Tuning a nanobody against a bacterial acetyltransferase

The target is a bacterial acetyltransferase: MTEQEKAEAGLLYNPNNTTEMAAYRFKIQDAIYEYNKLRPSQVQERRDFLAKIFGKIGKNCNILPPFKCDYGFRIEVGENFFANYNFIILDGNYCRFGDNVWIAPNVSILSAGHPLDVQDRIDGWEYAFPVTVGNNVWIGGSVTIIGGVTIGDNAVIAAGSVVIRDVPADTLVAGNPARVIRKITAEDRKKYQWAEQDRKE

The starting nanobody, numbered sequentially along its chain, is: QVQLVEYGGGSVQAGGYLRLSCVASGSILDFVSMGWYRQAPGKERELVASIVTPDQIFYADSVKGRFTISRDNAKNTVYLQMNSLKPEDTAVYYCAAVDRDDRYTSYWGQGTQVTVSS

The two are predicted to dock like this:
């Protein structure tokens, strides 16, 4: 098995002992360095740049620089994906996002990790598990999501949360570790005031 | 404490089929992956198939197109459907699962024998 196959199969792998993975990672990181020199107003050019790197990219994707990832081809985003400043993906395994996902500043998706055993870490072993985010999810600022987490449709992750377990659909979660606060329902529409010209009936 | 128990092993003629199941039990059953391994006499244990959360599936080249891994989360059970069995598939088959909280720790079943005669 290649190290890439081991990672995808959920096995321990060593991304630093193979020249192929290490070289590809630098190639992508160098490309992302160039991406981050594009101006924010160059919206279409930035999307077209990421379309050459991401495994899948929907229409109207907008990721504000700076952005960082390791491999790119394991990143899949749906339609109308938006990420604010300082979005970081360690995509040692697949990181998949549905449609209409909004990501606030300073969010980290950490699909990869290291063993607890000291010698295994010294030897460069890693594991990586996928992260899957459904449709219409809002991820608050300074959120961290670790590998192996699935976030259901319409969920909201409160700012500052550390997500280490699955998040159900239609749910507000918060904290470190993140815990369910409550379901999101149609009643939440009543919590905010509208300007009269924008009022909906 | 997590326990994994394999079922469905046995003897079958070449070209036949078997279905293995692995039932997990314990206080909290939350895995980032589950899979099937096999070990023939005098050989090293090898990965046959795995499901990595949520639905990422891997197959060894030797079993692609013949074996199908699936799971039932409600029953905490993972299955291996083995079709078009060959004498080379003869081995002890082990279920394994990886802990969500410690992505390094694996749990193993005791194994079930599969014997394919020509």
């Amino acid at each position: 098995m290649t190290e890439q196959e081991k990672a995808e199969a959920g096995l321990l792998y060593n991304p630093n002992n193979t020249t192929e993975m290490a070289a590809y990672r630098f190639k992508i990181q160098d490309a992302i360095y160039e991406y981050n020199k594009l101006r924010p107003s160059q919206v279409q050019e930035r999307r077209d740049f990421l379309a050459k790197i991401f495994g899948k990219i929907g229409k109207n994707c907008n990721i504000l620089p700076p952005f960082k990832c390791d491999y790119g081809f394991r990143i899949e985003v749906g339609e109308n994906f938006f990420a604010n400043y300082n979005f970081i993906i360690l995509d040692g395994n697949y990181c998949r996002f549905g449609d209409n996902v909004w990501i606030a500043p300073n969010v980290s998706i950490l699909s990869a990790g290291h063993p607890l055993d000291v010698q295994d870490r010294i030897d460069g072993w890693e594991y990586a598990f996928p992260v899957t985010v459904g449709n219409n999810v809002w991820i608050g600022g300074s959120v961290t999501i670790i590998g192996g987490v699935t976030i259901g449709d319409n969920a909201v992750i409160a700012a500052g949360s550390v997500v280490i377990r699955d998040v159900p659909a239609d749910t507000l979660v918060a904290g470190n570790p993140a815990r369910v606060i409550r379901k999101i329902t149609a009643e939440d529409r009543k919590k905010y005031q509208w300007a009269e010209q924008d009022r909906k009936e | 404490q997590v326990q994994l128990v394999e079922y469905g092993g046995g003897s079958v003629q070449a070209g036949g089929y078997l279905r293995l199941s692995c039932v997990a039990s314990g206080s909290i059953l939350d895995f980032v992956s589950m899979g099937w391994y096999r070990q023939a006499p005098g050989k090293e244990r090898e990965l046959v198939a795995s499901i990595v959360t949520p639905d990422q599936i891997f197959y060894a080249d030797s079993v692609k197109g013949r074996f199908t891994i699936s799971r039932d989360n409600a029953k905490n059970t993972v299955y291996l459907q083995m079709n078009s069995l060959k004498p080379e598939d003869t081995a002890v088959y082990y279920c394994a699962a990886v802990d969500r909280d410690d992505r390094y720790t694996s749990y193993w079943g005791q194994g079930t024998q599969v014997t394919v005669s020509s």

All structures and binding effects here are computed estimates that experiments would have to confirm.

What does Asp101Tyr do in the binder's CDR3 loop? Result: the mutant comes out far behind the starting design in the prediction. Asp101 forms a salt bridge with the target's Arg165, and with tyrosine there the complex cannot be modelled reliably. Trading a small anion for a bulky neutral ring probably removes an important anchor.

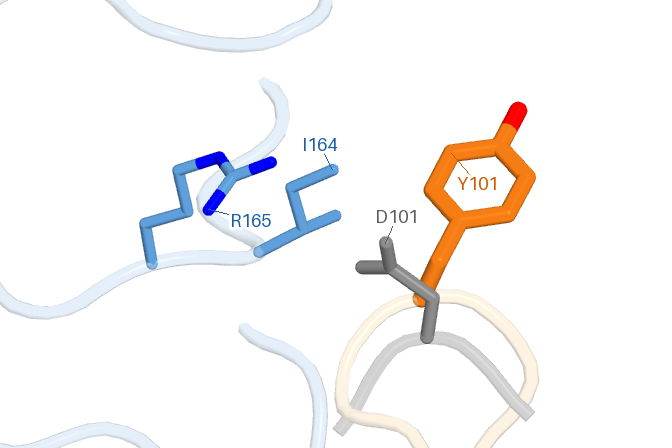
Asp101Tyr near target Ile164 and Arg165, with the old side chain gray, the new one orange and target residues blue. Here and below, any dashes link polar atoms that lie close in one sampled model; the text follows the consensus of the predictions, so the two can differ.

How do Ser50Asp in CDR2 and Asp102Ser in CDR3 fare together? Result: the calculation strongly disfavors them, and finds no convincing binding position. Ser50 hydrogen-bonds to the backbone of target Ala9, while Asp102 only grazes target Leu116. A charge against that backbone is the likelier problem, though the replacements are not tested separately.

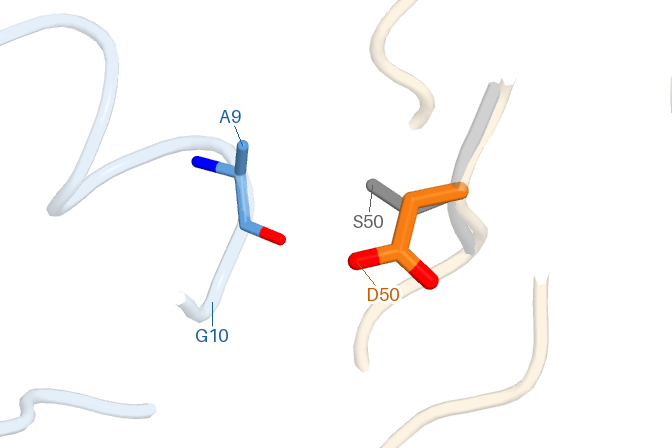
Ser50Asp, overlaid on the earlier pose, near target Ala9 and Gly10.

What about Val52Tyr in CDR2 with Asp101Phe? Result: this mutant ranks far lower, with its placement uncertain. Val52 nestles against target Ala9, Phe129 and Pro130, where tyrosine may be too large. However, phenylalanine cannot keep the salt bridge to target Arg165, which could be enough by itself.

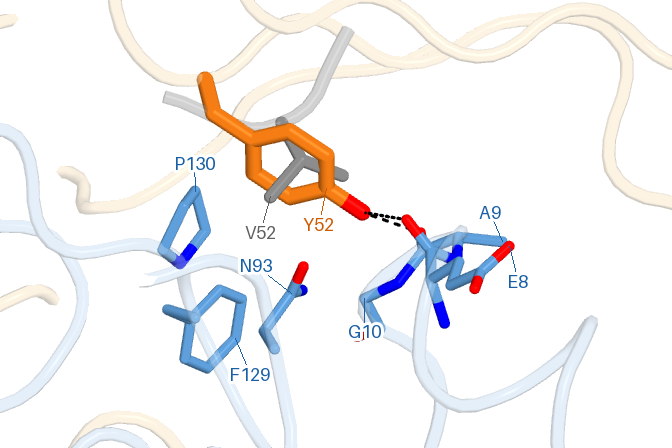
Val52Tyr among target Ala9, Phe129 and Pro130.

What happens with Asp30Ser in CDR1 and Phe58Tyr in CDR2? Result: the pair comes out ahead in the prediction and becomes the running best. Ser30 gives up the aspartate's salt bridge to target Arg165 and makes no lasting contact, so that bridge appears dispensable. Tyr58 rests on target Met1 and Ala9, just as phenylalanine does. These contacts do not explain the gain, and neither replacement can take sole credit.

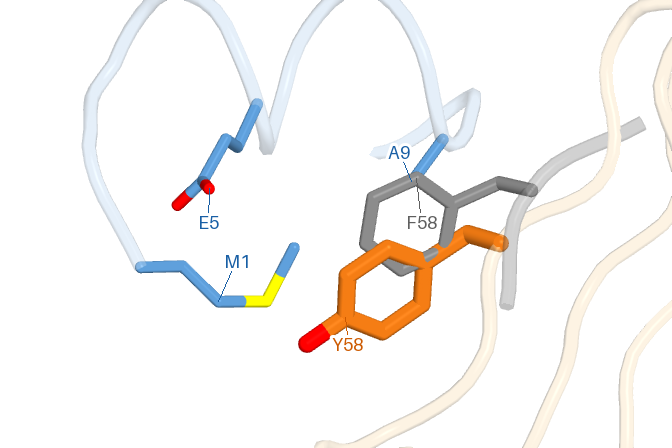
Phe58Tyr beside target Met1, Glu5 and Ala9.

How does CDR3 respond to Val98Ala with Tyr104His? Result: the mutant falls far behind the running best, without a dependable predicted complex. In the running best, Val98 touches target Phe129, while Tyr104 lies against target Tyr127, Phe129, Ile146 and Gly147 and hydrogen-bonds to the Gly147 backbone. Both new side chains are smaller, which plausibly leaves this hydrophobic patch poorly covered.

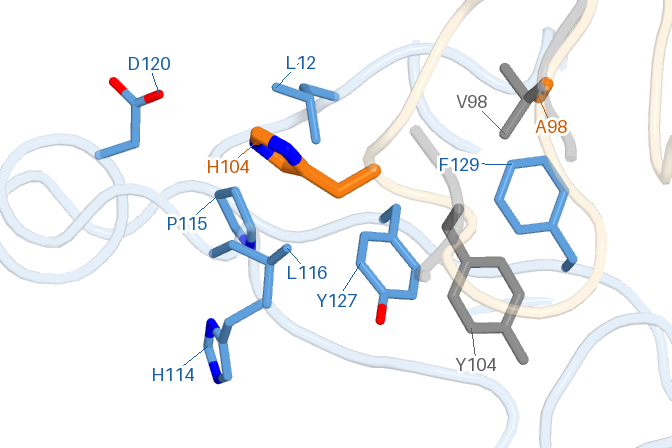
Tyr104His and Val98Ala, overlaid on the earlier pose, near target Leu116, Tyr127 and Phe129.

And Tyr104Arg alone? Result: it ranks lower. Arg104 leans on target Leu116, giving up the tyrosine's patch and hydrogen bond. The binder's Arg103 moves onto target Tyr127 and Phe129, and its Val52 gains contact with Phe129, but Val32 loses target Gly148 and Arg100 loses its bond to the backbone of target Ile164. The neighbors seem to compensate only partly for the missing ring.

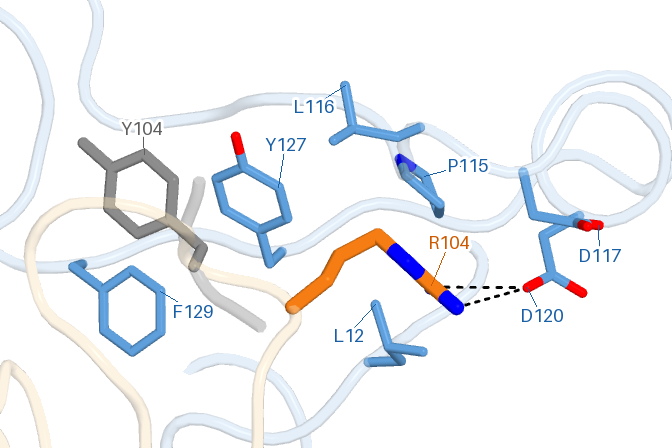
Tyr104Arg near target Leu116, Tyr127 and Phe129.

What does Arg103Phe do next door in CDR3? Result: the calculation favors it, and it joins the running best. Both side chains sit against target Leu116, but a nonpolar ring is probably a more natural partner for leucine than a charged arginine. The binder's Val52 also picks up contact with target Phe129.

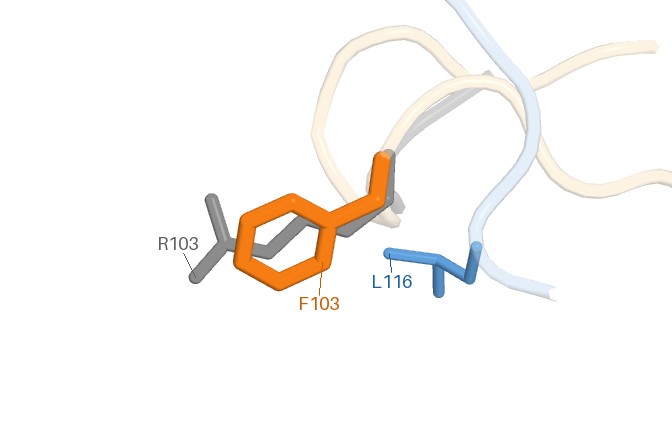
Arg103Phe beside target Leu116.

What follows from Leu29Phe in CDR1 with Phe103Gly? Result: the mutant comes out behind in the prediction. Leu29 only brushes target Asp166, and Phe29 finds no steady partner. Gly103, lacking a side chain, merely skims target Leu116 and Tyr127. The binder's Gln56 gains target Tyr94, but Val52 loses target Phe129 and Thr53 loses target Gly148. Removing the ring at 103 is the more likely cause, though it is not isolated.

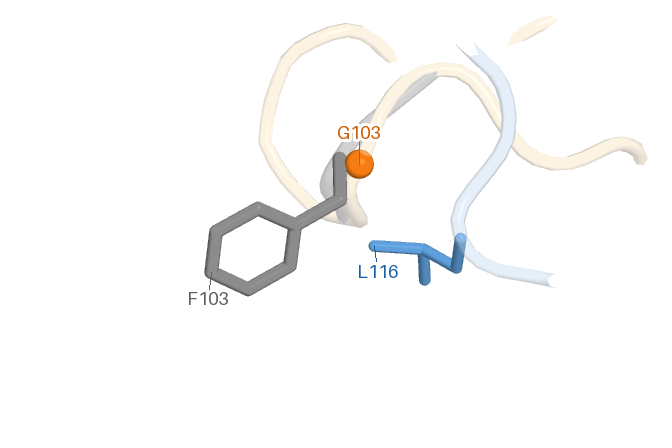
Phe103Gly beside target Leu116.

How about Thr53Pro in CDR2 with Tyr104Asn? Result: the pair ranks much lower. Thr53 rests on target Gly148, whereas proline hardly reaches target Pro130. Asn104 leaves the tyrosine's patch for target Pro115 and Leu116, hydrogen-bonding to the leucine's backbone. The binder's Phe103 shifts onto target Tyr127 and Phe129 and its Leu47 reaches target Met1, but Val52 and Val98 lose Phe129, and Val32 loses Gly148. Either replacement could drive this rearrangement.

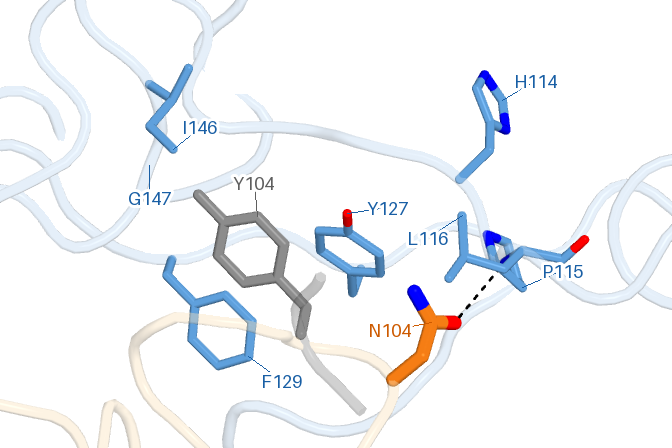
Tyr104Asn near target Pro115, Leu116, Tyr127 and Phe129.

What is the effect of Tyr58Met? Result: it is disfavored by the calculation. Methionine keeps contact with target Ala9 but not Met1. The binder's Leu47 also loses target Leu11, Val52 loses target Phe129, and Gln56 loses its hydrogen bond to target Asn93. A broad, rigid ring may steady this side of the interface better than a flexible chain.

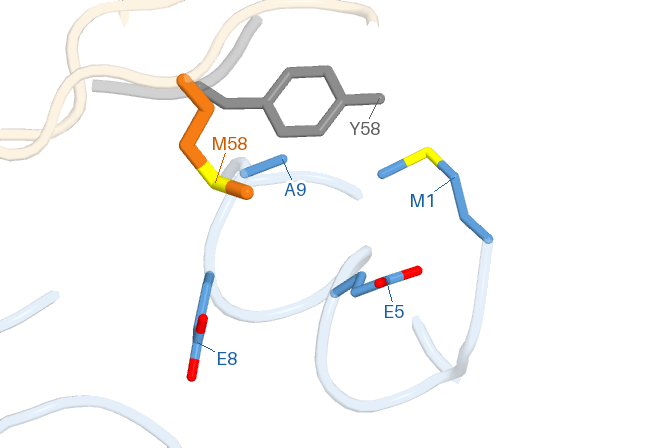
Tyr58Met beside target Met1, Glu5, Glu8 and Ala9.

What does Thr105Arg change in CDR3? Result: the ranking is about level, and Thr105 stays. Either residue makes only glancing contact with target Leu116, so the position seems peripheral.

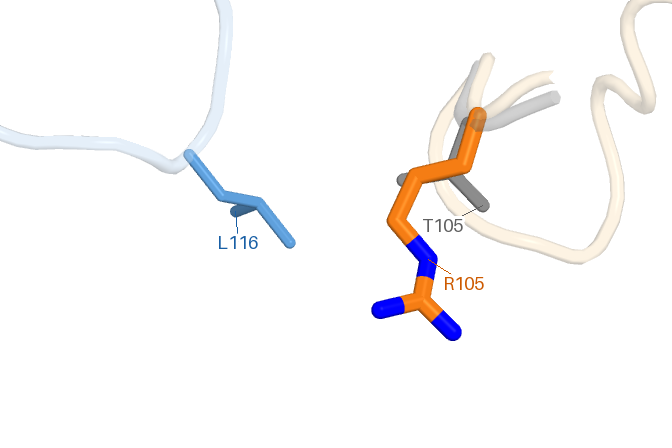
Thr105Arg near target Leu116.

How do Ser50Lys and Phe103Leu perform together? Result: they land far behind in the prediction, with no reliable docking arrangement. Lysine puts a long, charged chain where serine bonds to the backbone of target Ala9. Leucine keeps position 103 nonpolar for target Leu116, so it looks the milder change, but their effects cannot be separated.

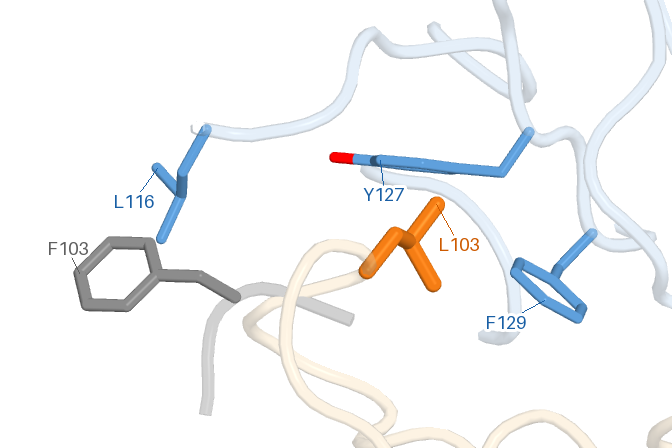
Phe103Leu, overlaid on the earlier pose, near target Leu116, Tyr127 and Phe129.

What about Val52Leu with Asp102Lys? Result: this mutant ranks higher, and both replacements enter the running best. Leu52 keeps valine's contacts with target Ala9, Phe129 and Pro130 and also reaches Gly10. Neither Asp102 nor Lys102 holds a steady contact. Fuller packing at 52 is the visible explanation, although the charge reversal could also contribute.

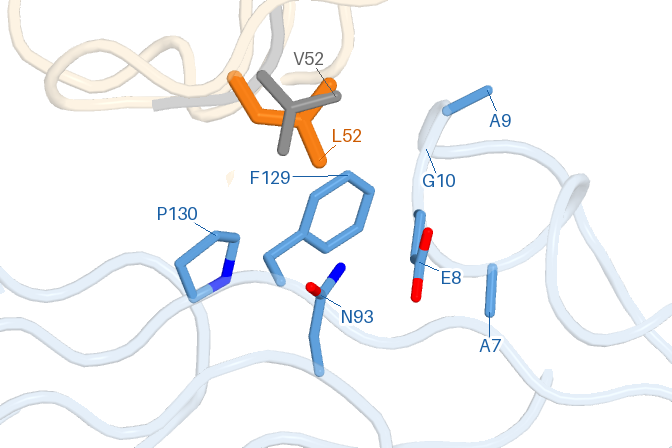
Val52Leu among target Ala9, Gly10, Phe129 and Pro130.

How does Ser50Glu fare by itself? Result: the calculation heavily disfavors it and cannot settle on a trustworthy complex. Serine's small hydroxyl suits the close approach to the backbone of target Ala9. Together with the aspartate and lysine mutants, this suggests that the spot cannot accommodate a larger, charged group of either sign.

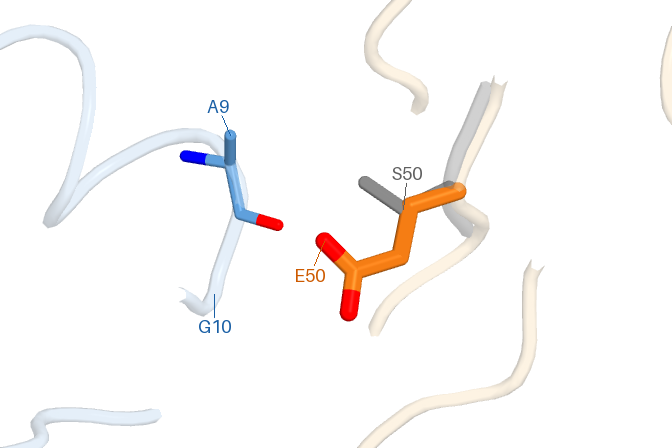
Ser50Glu, overlaid on the earlier pose, near target Ala9 and Gly10.

What happens when Asp101Gln accompanies Tyr104Arg? Result: the mutant ranks far lower, and its binding position is unresolved. Neutral glutamine cannot form the salt bridge to target Arg165, and arginine removes the ring lying on target Tyr127, Phe129 and Gly147. Tyr104Arg alone costs less in an earlier background, which hints that the charge at 101 matters here too.

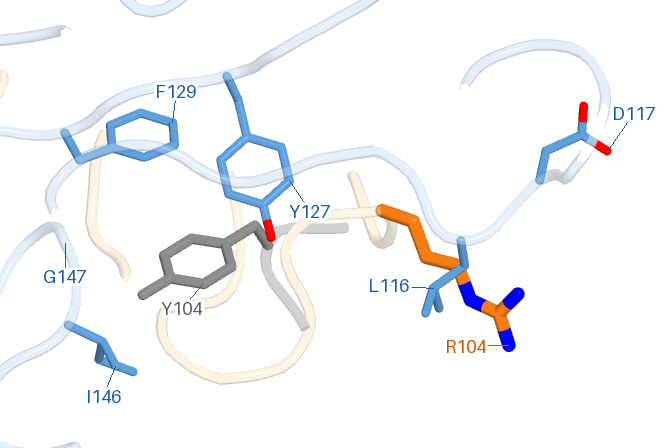
Tyr104Arg, overlaid on the earlier pose, near target Tyr127, Phe129 and Gly147.

The best design overall carries Asp30Ser, Val52Leu, Phe58Tyr, Asp102Lys and Arg103Phe. It comes out far ahead of the start in the prediction, with a confidently modelled interface.

Its sequence is: QVQLVEYGGGSVQAGGYLRLSCVASGSILSFVSMGWYRQAPGKERELVASILTPDQIYYADSVKGRFTISRDNAKNTVYLQMNSLKPEDTAVYYCAAVDRDKFYTSYWGQGTQVTVSS

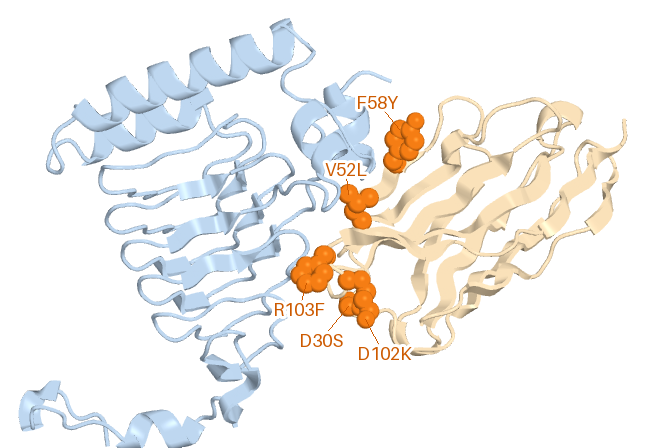
The final complex, with the target pale blue, the binder pale orange and side chains that differ from the start as orange spheres.

For this target, the predictions favor nonpolar cover around its Phe129, supplied by the binder's Val32, Leu52, Val98 and Tyr104. That tyrosine also reaches target Tyr127 and bonds to the Gly147 backbone, while a hydrophobic ring at binder position 103 suits target Leu116. Near the target's N-terminus, they favor an aromatic residue at 58 against Met1 and Ala9, and a small serine at 50 for the Ala9 backbone.

The favored designs also keep salt bridges from binder Asp101 to target Arg165 and from binder Arg100 to target Asp166, along with hydrogen bonds from binder Gln56, though positions 100 and 56 are never varied. Binder positions 30, 102 and 105 look more forgiving. The changes to avoid, as far as the calculations show, are a charged side chain at 50, loss of the negative charge at 101, and removal of the rings at 58, 103 or 104.